Client: I have an 83-residue minibinder against a putative HTH-domain transcriptional regulator from Halapricum desulfuricans.

Target: MAESTVSQRGWELVAEHDGMALVLGAIVELDPAESYTRAELADAAGMSLKDLYLSETITALTDIGLLDRDESDGEVTYAIDDDSPVYERAVGFEQALTE

Starting design: SEELIEKLVKKAKKNPDVAFAIATLAFPPEESEELREAYEELARAYKKAKRSGGGEDEEDEEELEKAIRRFLRAARDYEEALN

The two are predicted to dock like this:
Amino acid sequence: MAESTVSQRGWELVAEHDGMALVLGAIVELDPAESYTRAELADAAGMSLKDLYLSETITALTDIGLLDRDESDGEVTYAIDDDSPVYERAVGFEQALTE
Amino acid sequence: SEELIEKLVKKAKKNPDVAFAIATLAFPPEESEELREAYEELARAYKKAKRSGGGEDEEDEEELEKAIRRFLRAARDYEEALN
Repeated sequence: MAESTVSQRGWELVAEHDGMALVLGAIVELDPAESYTRAELADAAGMSLKDLYLSETITALTDIGLLDRDESDGEVTYAIDDDSPVYERAVGFEQALTE
Repeated sequence: SEELIEKLVKKAKKNPDVAFAIATLAFPPEESEELREAYEELARAYKKAKRSGGGEDEEDEEELEKAIRRFLRAARDYEEALN
């Protein structure tokens, strides 16, 4: 029986997905009350849409619960789950930088 | 594994924001005293590296690399203790 821990799998995602630092950095600065298309997330992260897509970073972040995929308006958007443990850690680490 | 840790250190040399991503996606820092202390060291080293503007102060870069290794080894040790 193989068990992956969230921690081991989490930081492996940074090694596996080149855009992870950029997208996470953008997410903590974006308004979590809004939903975003892939193009809007790429722009916020400073990545081309092609690079974001090929990195599979959005898929990885959706799998761990930071992003919620929504298709209800006829286009795919992603909402930020500001209650997720990942979001809480990102905000907490950023706050440590401000003293 | 050690190979993965060194890959992440190499990425952090090019972009210190990799340390932010590592801290965000790893274990919660309150899970052990060792992990909490390593997390705090990582946060301090990241702040210094961001303030230096990248590549101007080799001591800050070495401190960040050391902090990343310490944190990831602490996370690995904590995970192994759970299993």

How does it sit?

Consultant: The complexes are modeled, so structures and binding outcomes alike are predictions, not measurements. The binder's second helix lays F20, A21, T24 and L25 across a largely hydrophobic surface that includes target V14, M20, L24 and A90. On one side, binder L4, I5, L8 and L72 surround target W11. On the other, binder A23, Y39, A43 and Y46 meet target F93. Binder K11 forms a salt bridge with target D18.

Client: Binder L8 touches target W11, V14 and A15, and binder A43 touches target F93. If we swap in L8→F and A43→S, does it hold on differently?

Consultant: Yes, it is predicted to hold far worse, with no reliable placement. Phenylalanine may crowd leucine's space, but either substitution could be responsible.

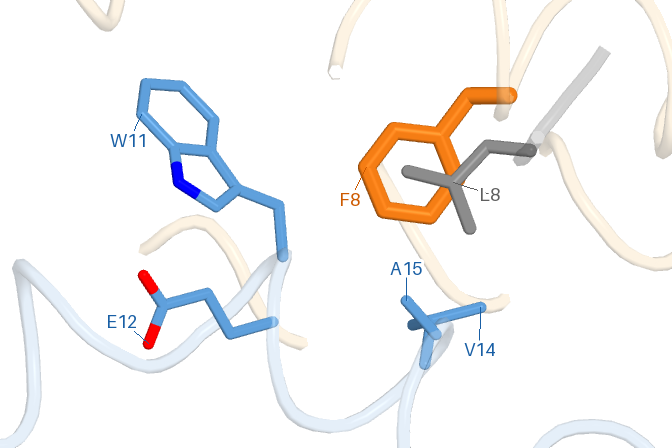
Binder L8→F beside target W11, E12, V14 and A15, with the old side chain gray, the new orange and target residues blue. Throughout, dashed lines are the polar contacts of just the one model drawn; the description keeps to bonds found in a majority of the models.

Client: Binder P28 grazes target R89, and binder Y39 rests against target F93. Would P28→D with Y39→S hurt binding?

Consultant: No, no real effect is predicted. Binder D28 still grazes target R89, and S39 only brushes target F93. The tyrosine may be dispensable, or new contacts with target W11 and V14 may compensate. Neither substitution is kept.

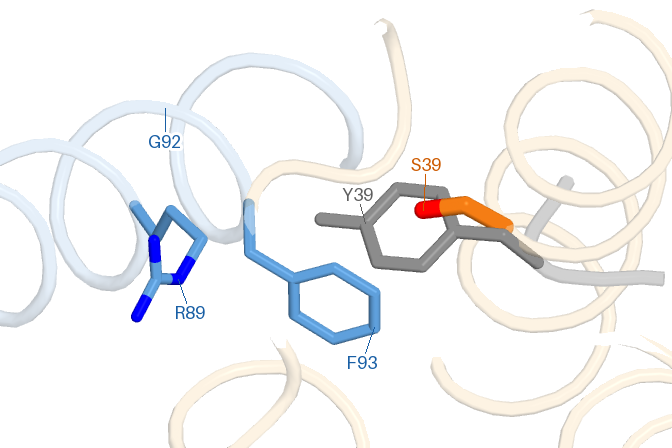
Binder Y39→S beside target R89, G92 and F93.

Client: Binder K7 touches target A15 and hydrogen-bonds to its backbone. Does K7→R strengthen, weaken or preserve binding?

Consultant: Preserves it, by this estimate. Arginine hardly reaches target A15, so that hydrogen bond probably matters little. The starting design stays.

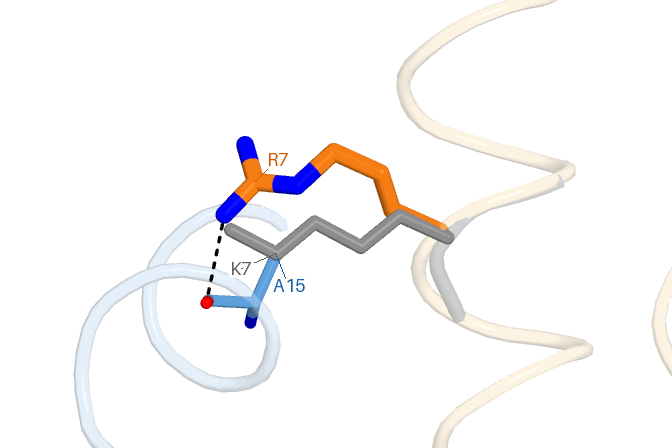
Binder K7→R beside target A15.

Client: Binder L72 touches target W11, while binder E79 meets target Q8 and hydrogen-bonds to T5. Do L72→V and E79→Y change the hold?

Consultant: Yes, it is predicted to hold better. Valine keeps touching target W11, and tyrosine lies against target Q8 and W11. An aromatic neighbor plausibly suits the tryptophan, though the substitutions aren't separated. Both carry forward in the best design so far.

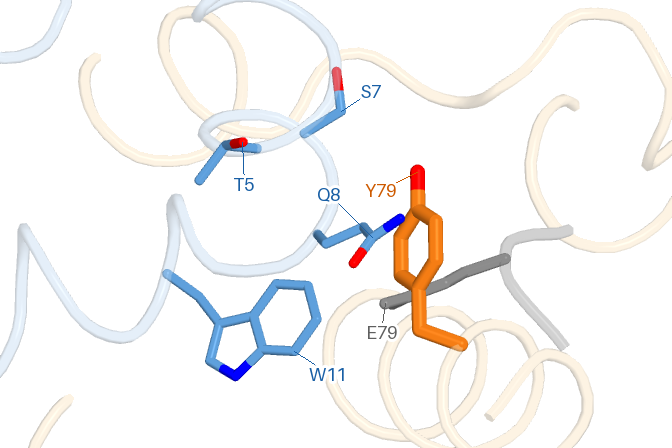
Binder E79→Y beside target T5, S7, Q8 and W11.

Client: Binder F27 leans on target R89, and binder Y46 on target F93 and L97. Would F27→E with Y46→M hurt?

Consultant: Yes, it's predicted to hurt badly, leaving no dependable pose. Removing both rings may cost too much hydrophobic surface.

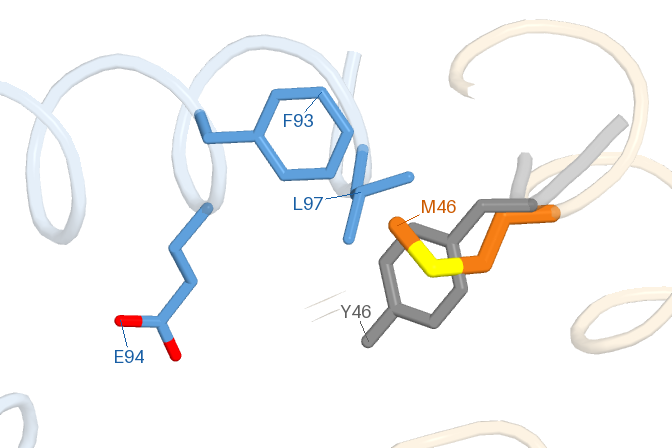
Binder Y46→M beside target F93, E94 and L97.

Client: Binder K11 touches target A15 and pairs with D18; binder Y79 meets target Q8 and W11. What is your estimate for K11→W with Y79→R?

Consultant: Much weaker predicted binding, with no convincing placement. Losing the salt bridge, the ring beside target W11, or both could explain it.

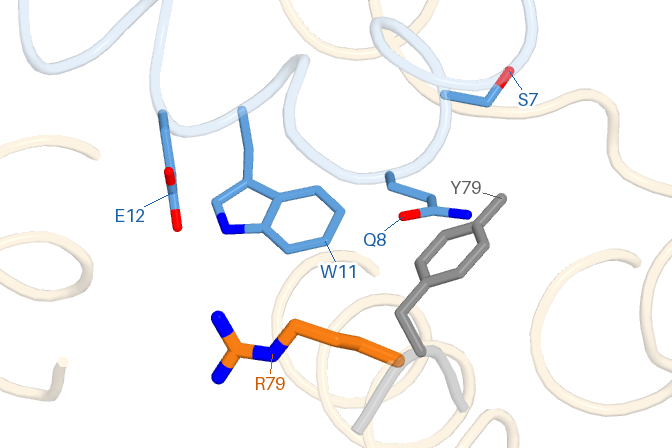
Binder Y79→R, laid onto the earlier design's pose, beside target S7, Q8, W11 and E12.

Client: Binder I22 touches target V14. If we swap in I22→Y, does the hold change?

Consultant: Yes, the predicted hold is far worse, and the pose becomes uncertain. Tyrosine is probably too large for this spot.

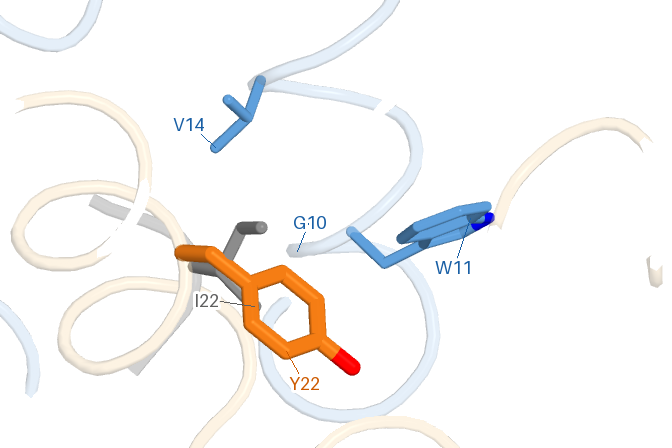
Binder I22→Y beside target G10, W11 and V14.

Client: Binder F20 sits among target L24, A90, F93 and E94. Would F20→N hurt?

Consultant: Yes, it's predicted to hurt. Asparagine reaches only target F93, and binder K50 leaves target L97. A small polar side chain probably underfills this mostly nonpolar pocket.

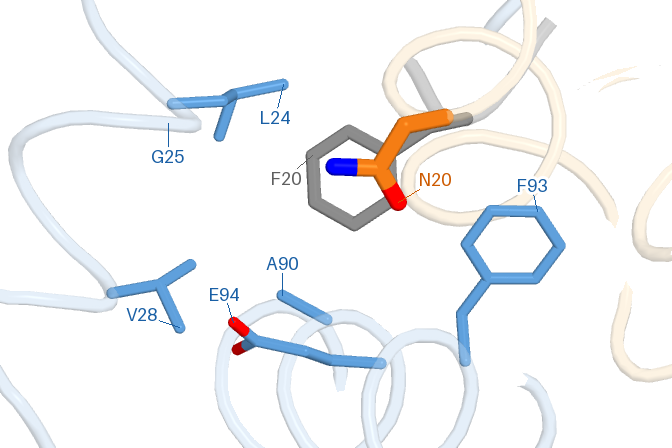
Binder F20→N beside target L24, G25, V28, A90, F93 and E94.

Client: Binder A43 touches target F93, and binder K47 touches target A96 and L97. Do A43→R and K47→I strengthen, weaken or preserve binding?

Consultant: They strengthen it, by this estimate. Arginine keeps alanine's contact and hydrogen-bonds to the backbone of target G92 and F93. Isoleucine gives target A96 and L97 a nonpolar partner. Either could help, and both join the best design so far.

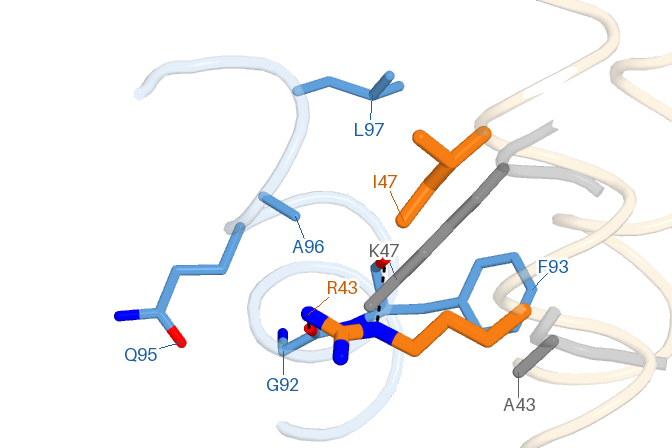
Binder K47→I and A43→R beside target G92, F93, Q95, A96 and L97.

Client: Binder F27 now shares a backbone hydrogen bond with target S7. Does F27→Y change the hold?

Consultant: Not really; the prediction is about the same, so F27 stays. Tyrosine rests against target R89, suggesting that this loop accepts either ring.

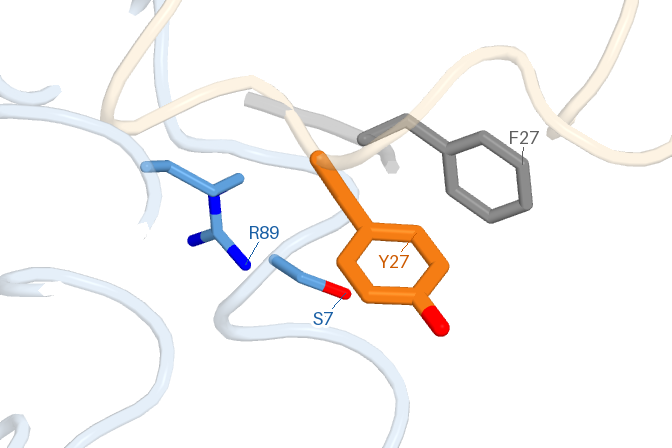
Binder F27→Y beside target S7 and R89.

Client: Binder S52 has no lasting target contact, while binder Y79 meets target Q8 and W11. Would S52→E with Y79→E hurt?

Consultant: Yes, it's predicted to hurt. Binder E52 stays uninvolved and E79 forms a salt bridge with target R9, while contacts with target L13 and L97 lapse. The charge pair may be a poor replacement for a ring against target W11.

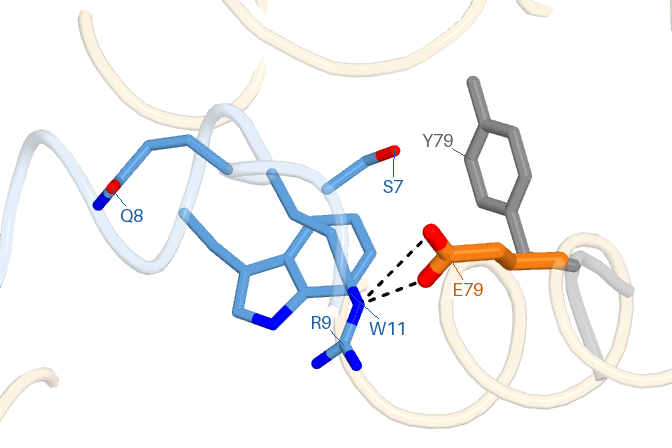
Binder Y79→E beside target S7, Q8, R9 and W11.

Client: Binder Y46 touches target F93 and L97 and hydrogen-bonds to E94; binder R76 skims target W11. What is your estimate for Y46→L with R76→Y?

Consultant: Binding weakens, by this estimate. Binder Y76 hydrogen-bonds to target W11 and E12, but leucine retains only target F93. The losses at position 46 may outweigh those gains.

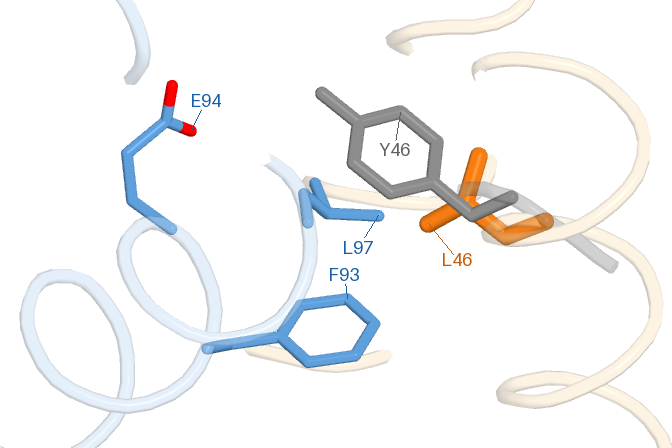
Binder Y46→L beside target F93, E94 and L97.

Client: Binder A75 touches target W11. If we swap in A75→N, does it hold on differently?

Consultant: Yes, it is predicted to hold better. Asparagine keeps that contact and hydrogen-bonds to target W11 and the backbone of target S7. Binder F27 also gains a backbone hydrogen bond to target S7, while binder T24 loses its own to target R89. The new bonds probably anchor this edge, and N75 joins the best design so far.

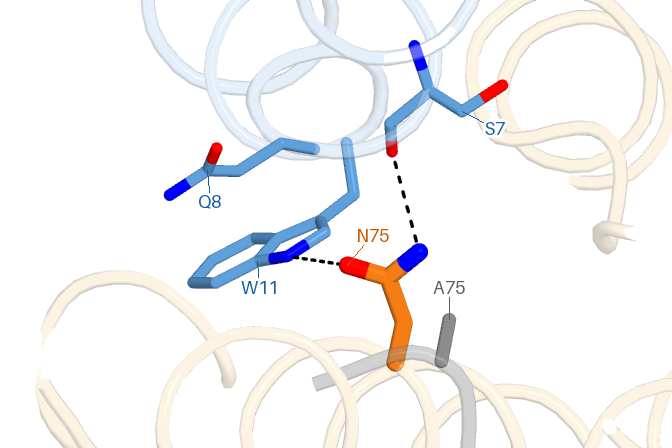
Binder A75→N beside target S7, Q8 and W11.

Client: Binder A21 touches target V14 and A21; binder Y46 touches target F93 and L97. Would the binder substitutions A21→L and Y46→K hurt?

Consultant: Yes, they're predicted to hurt severely, and no trustworthy pose emerges. Leucine may overfill a tight space, and lysine may suit tyrosine's hydrophobic neighbors poorly.

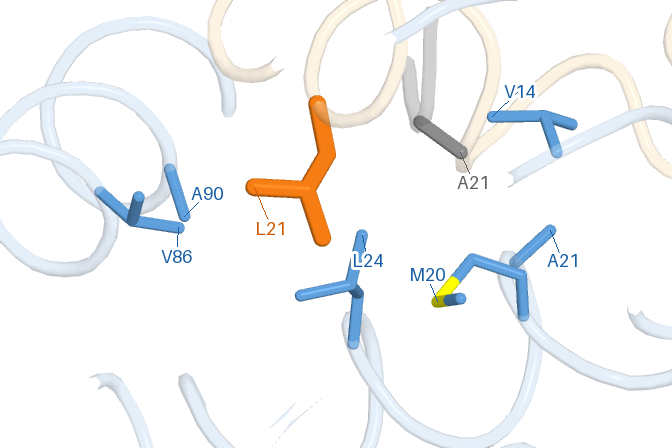
Binder A21→L, laid onto the earlier design's pose, beside target V14, M20, A21, L24, V86 and A90.

Client: Binder T24 meets target V86, R89 and A90, and binder V72 meets target W11. Do T24→I and V72→A strengthen, weaken or preserve binding?

Consultant: They weaken it, by this estimate. Isoleucine trades target V86 for L24 and gains a backbone hydrogen bond with target R89; alanine still touches target W11. Binder F27 and N75 lose their bonds to target S7, which may explain the decline.

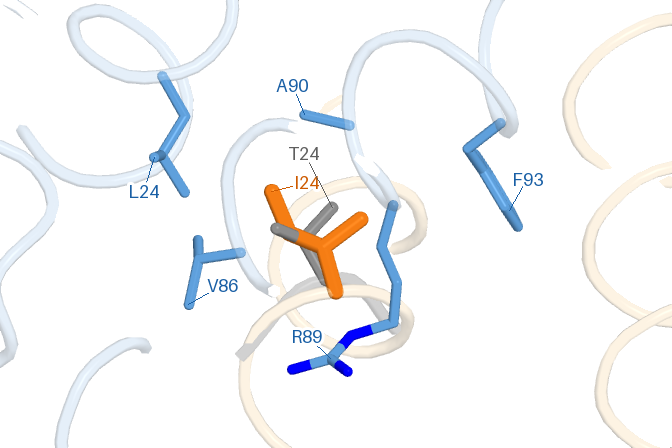
Binder T24→I beside target L24, V86, R89, A90 and F93.

Client: Binder A21 faces target V14 and A21, and binder A23 faces target F93. With A21→Y and A23→E, does the binder hold on differently?

Consultant: Yes, it is predicted to hold far worse, without a settled placement. These closely fitted alanines probably leave little room for a ring or a buried charge.

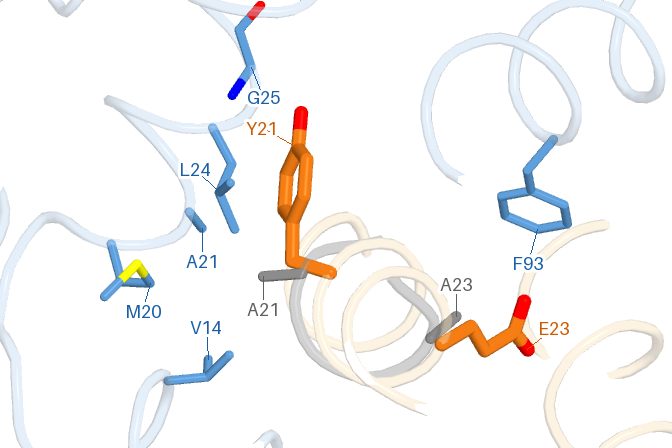
Binder A21→Y and A23→E beside target V14, M20, A21, L24, G25 and F93.

Client: Binder F27 touches target R89 and has a backbone hydrogen bond to target S7; binder Y79 now meets target S7 and Q8. Would F27→I with Y79→F hurt?

Consultant: Yes, they're predicted to hurt greatly. Isoleucine keeps only target R89, phenylalanine moves to target T5, and binder N75 loses its bond to target S7. This edge may depend on the loop's ring, the tyrosine's hydroxyl, or both.

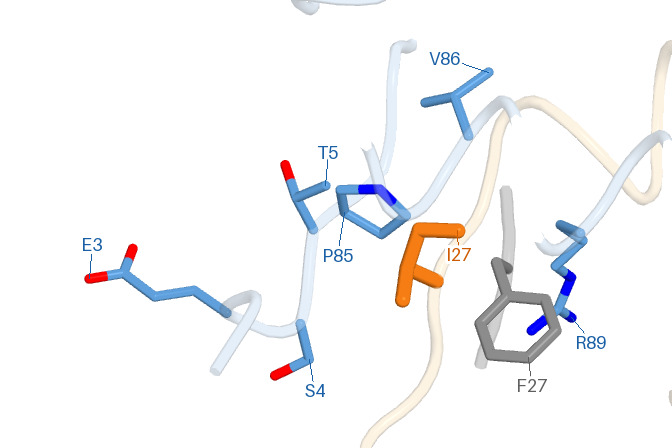
Binder F27→I, with the old binder laid onto the new pose, beside target E3, S4, T5, P85, V86 and R89.

Client: Binder L25 touches target G10, M20 and L24, and binder V72 touches target W11. What is your estimate for L25→V with V72→A?

Consultant: Binding weakens sharply, by this estimate. Binder V25 trades target L24 for I64, alanine still meets target W11, and the hydrogen bonds to target S7 disappear. Shortening both side chains may reseat the binder unfavorably.

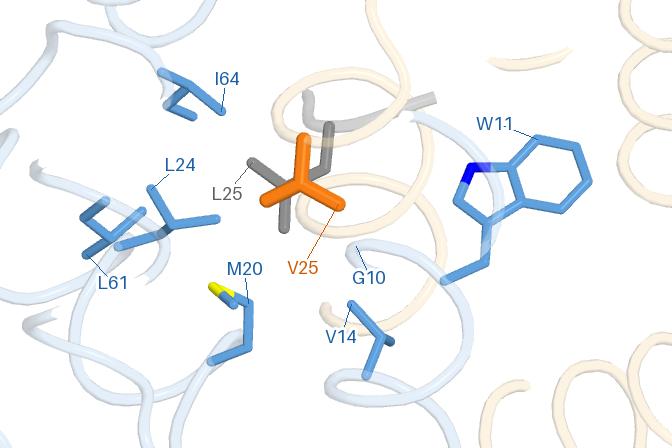
Binder L25→V beside target G10, W11, V14, M20, L24, L61 and I64.

Client: Binder R44 makes no consistent target contact, and binder V72 touches target W11. Do R44→K and V72→L change the hold?

Consultant: Yes, the predicted hold is far worse. Lysine stays uninvolved and leucine meets target W11, while binder I22, T24 and A26 lose target V14, R89 and G10, respectively. The contacts don't explain so large a drop, especially since the starting design also has L72.

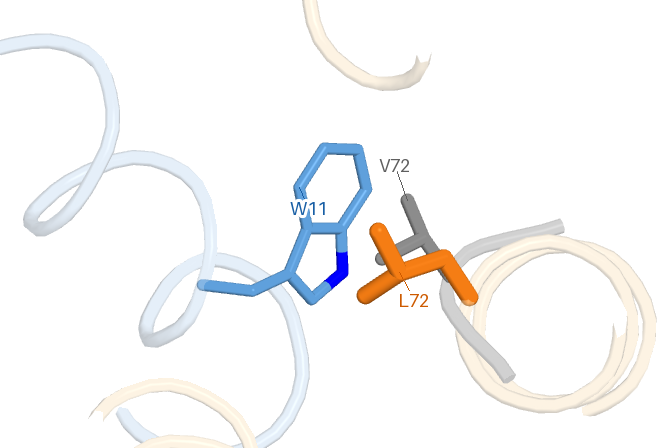
Binder V72→L beside target W11.

Client: Which design is best overall?

Consultant: The one carrying L72→V, E79→Y, A43→R, K47→I and A75→N. It is predicted to bind far better than the start, with a confidently modeled interface.

Final design: SEELIEKLVKKAKKNPDVAFAIATLAFPPEESEELREAYEELRRAYIKAKRSGGGEDEEDEEELEKAIRRFVRANRDYYEALN

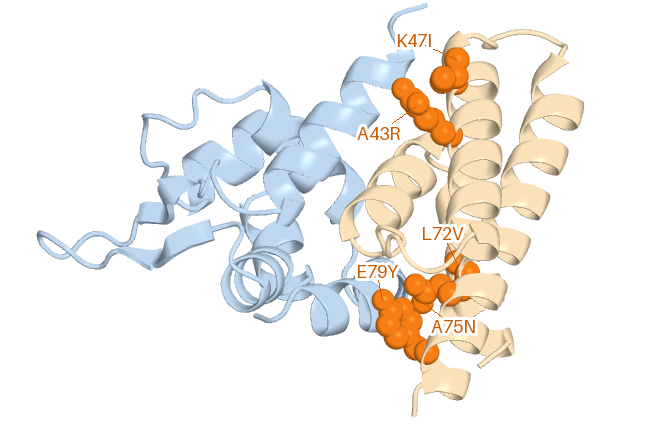
The final complex, with the target pale blue, the binder pale orange and side chains that differ from the start as orange spheres.

Client: What does this target want from a binder?

Consultant: The predictions favor a closely fitted, mostly hydrophobic second helix, with an aromatic F20 and aliphatic I22. Paired substitutions also suggest keeping binder A21 and A23 small and retaining T24 and L25.

Around target W11 and S7, they favor hydrogen bonding from binder N75, the only gain traced to a single substitution, alongside a compact V72, tyrosine at 79, leucine at 8 and a ring at 27. Around target F93, A96 and L97, they favor the binder's aromatic Y46 with a long R43 and nonpolar I47, although arginine's hydrogen bonds don't persist in the final model. Binder positions 7, 28 and 39 look tolerant.

They disfavor extra bulk at binder positions 21 and 22, a small polar residue at 20, and charges replacing the rings at 27, 46 or 79, though much of that evidence comes from paired substitutions.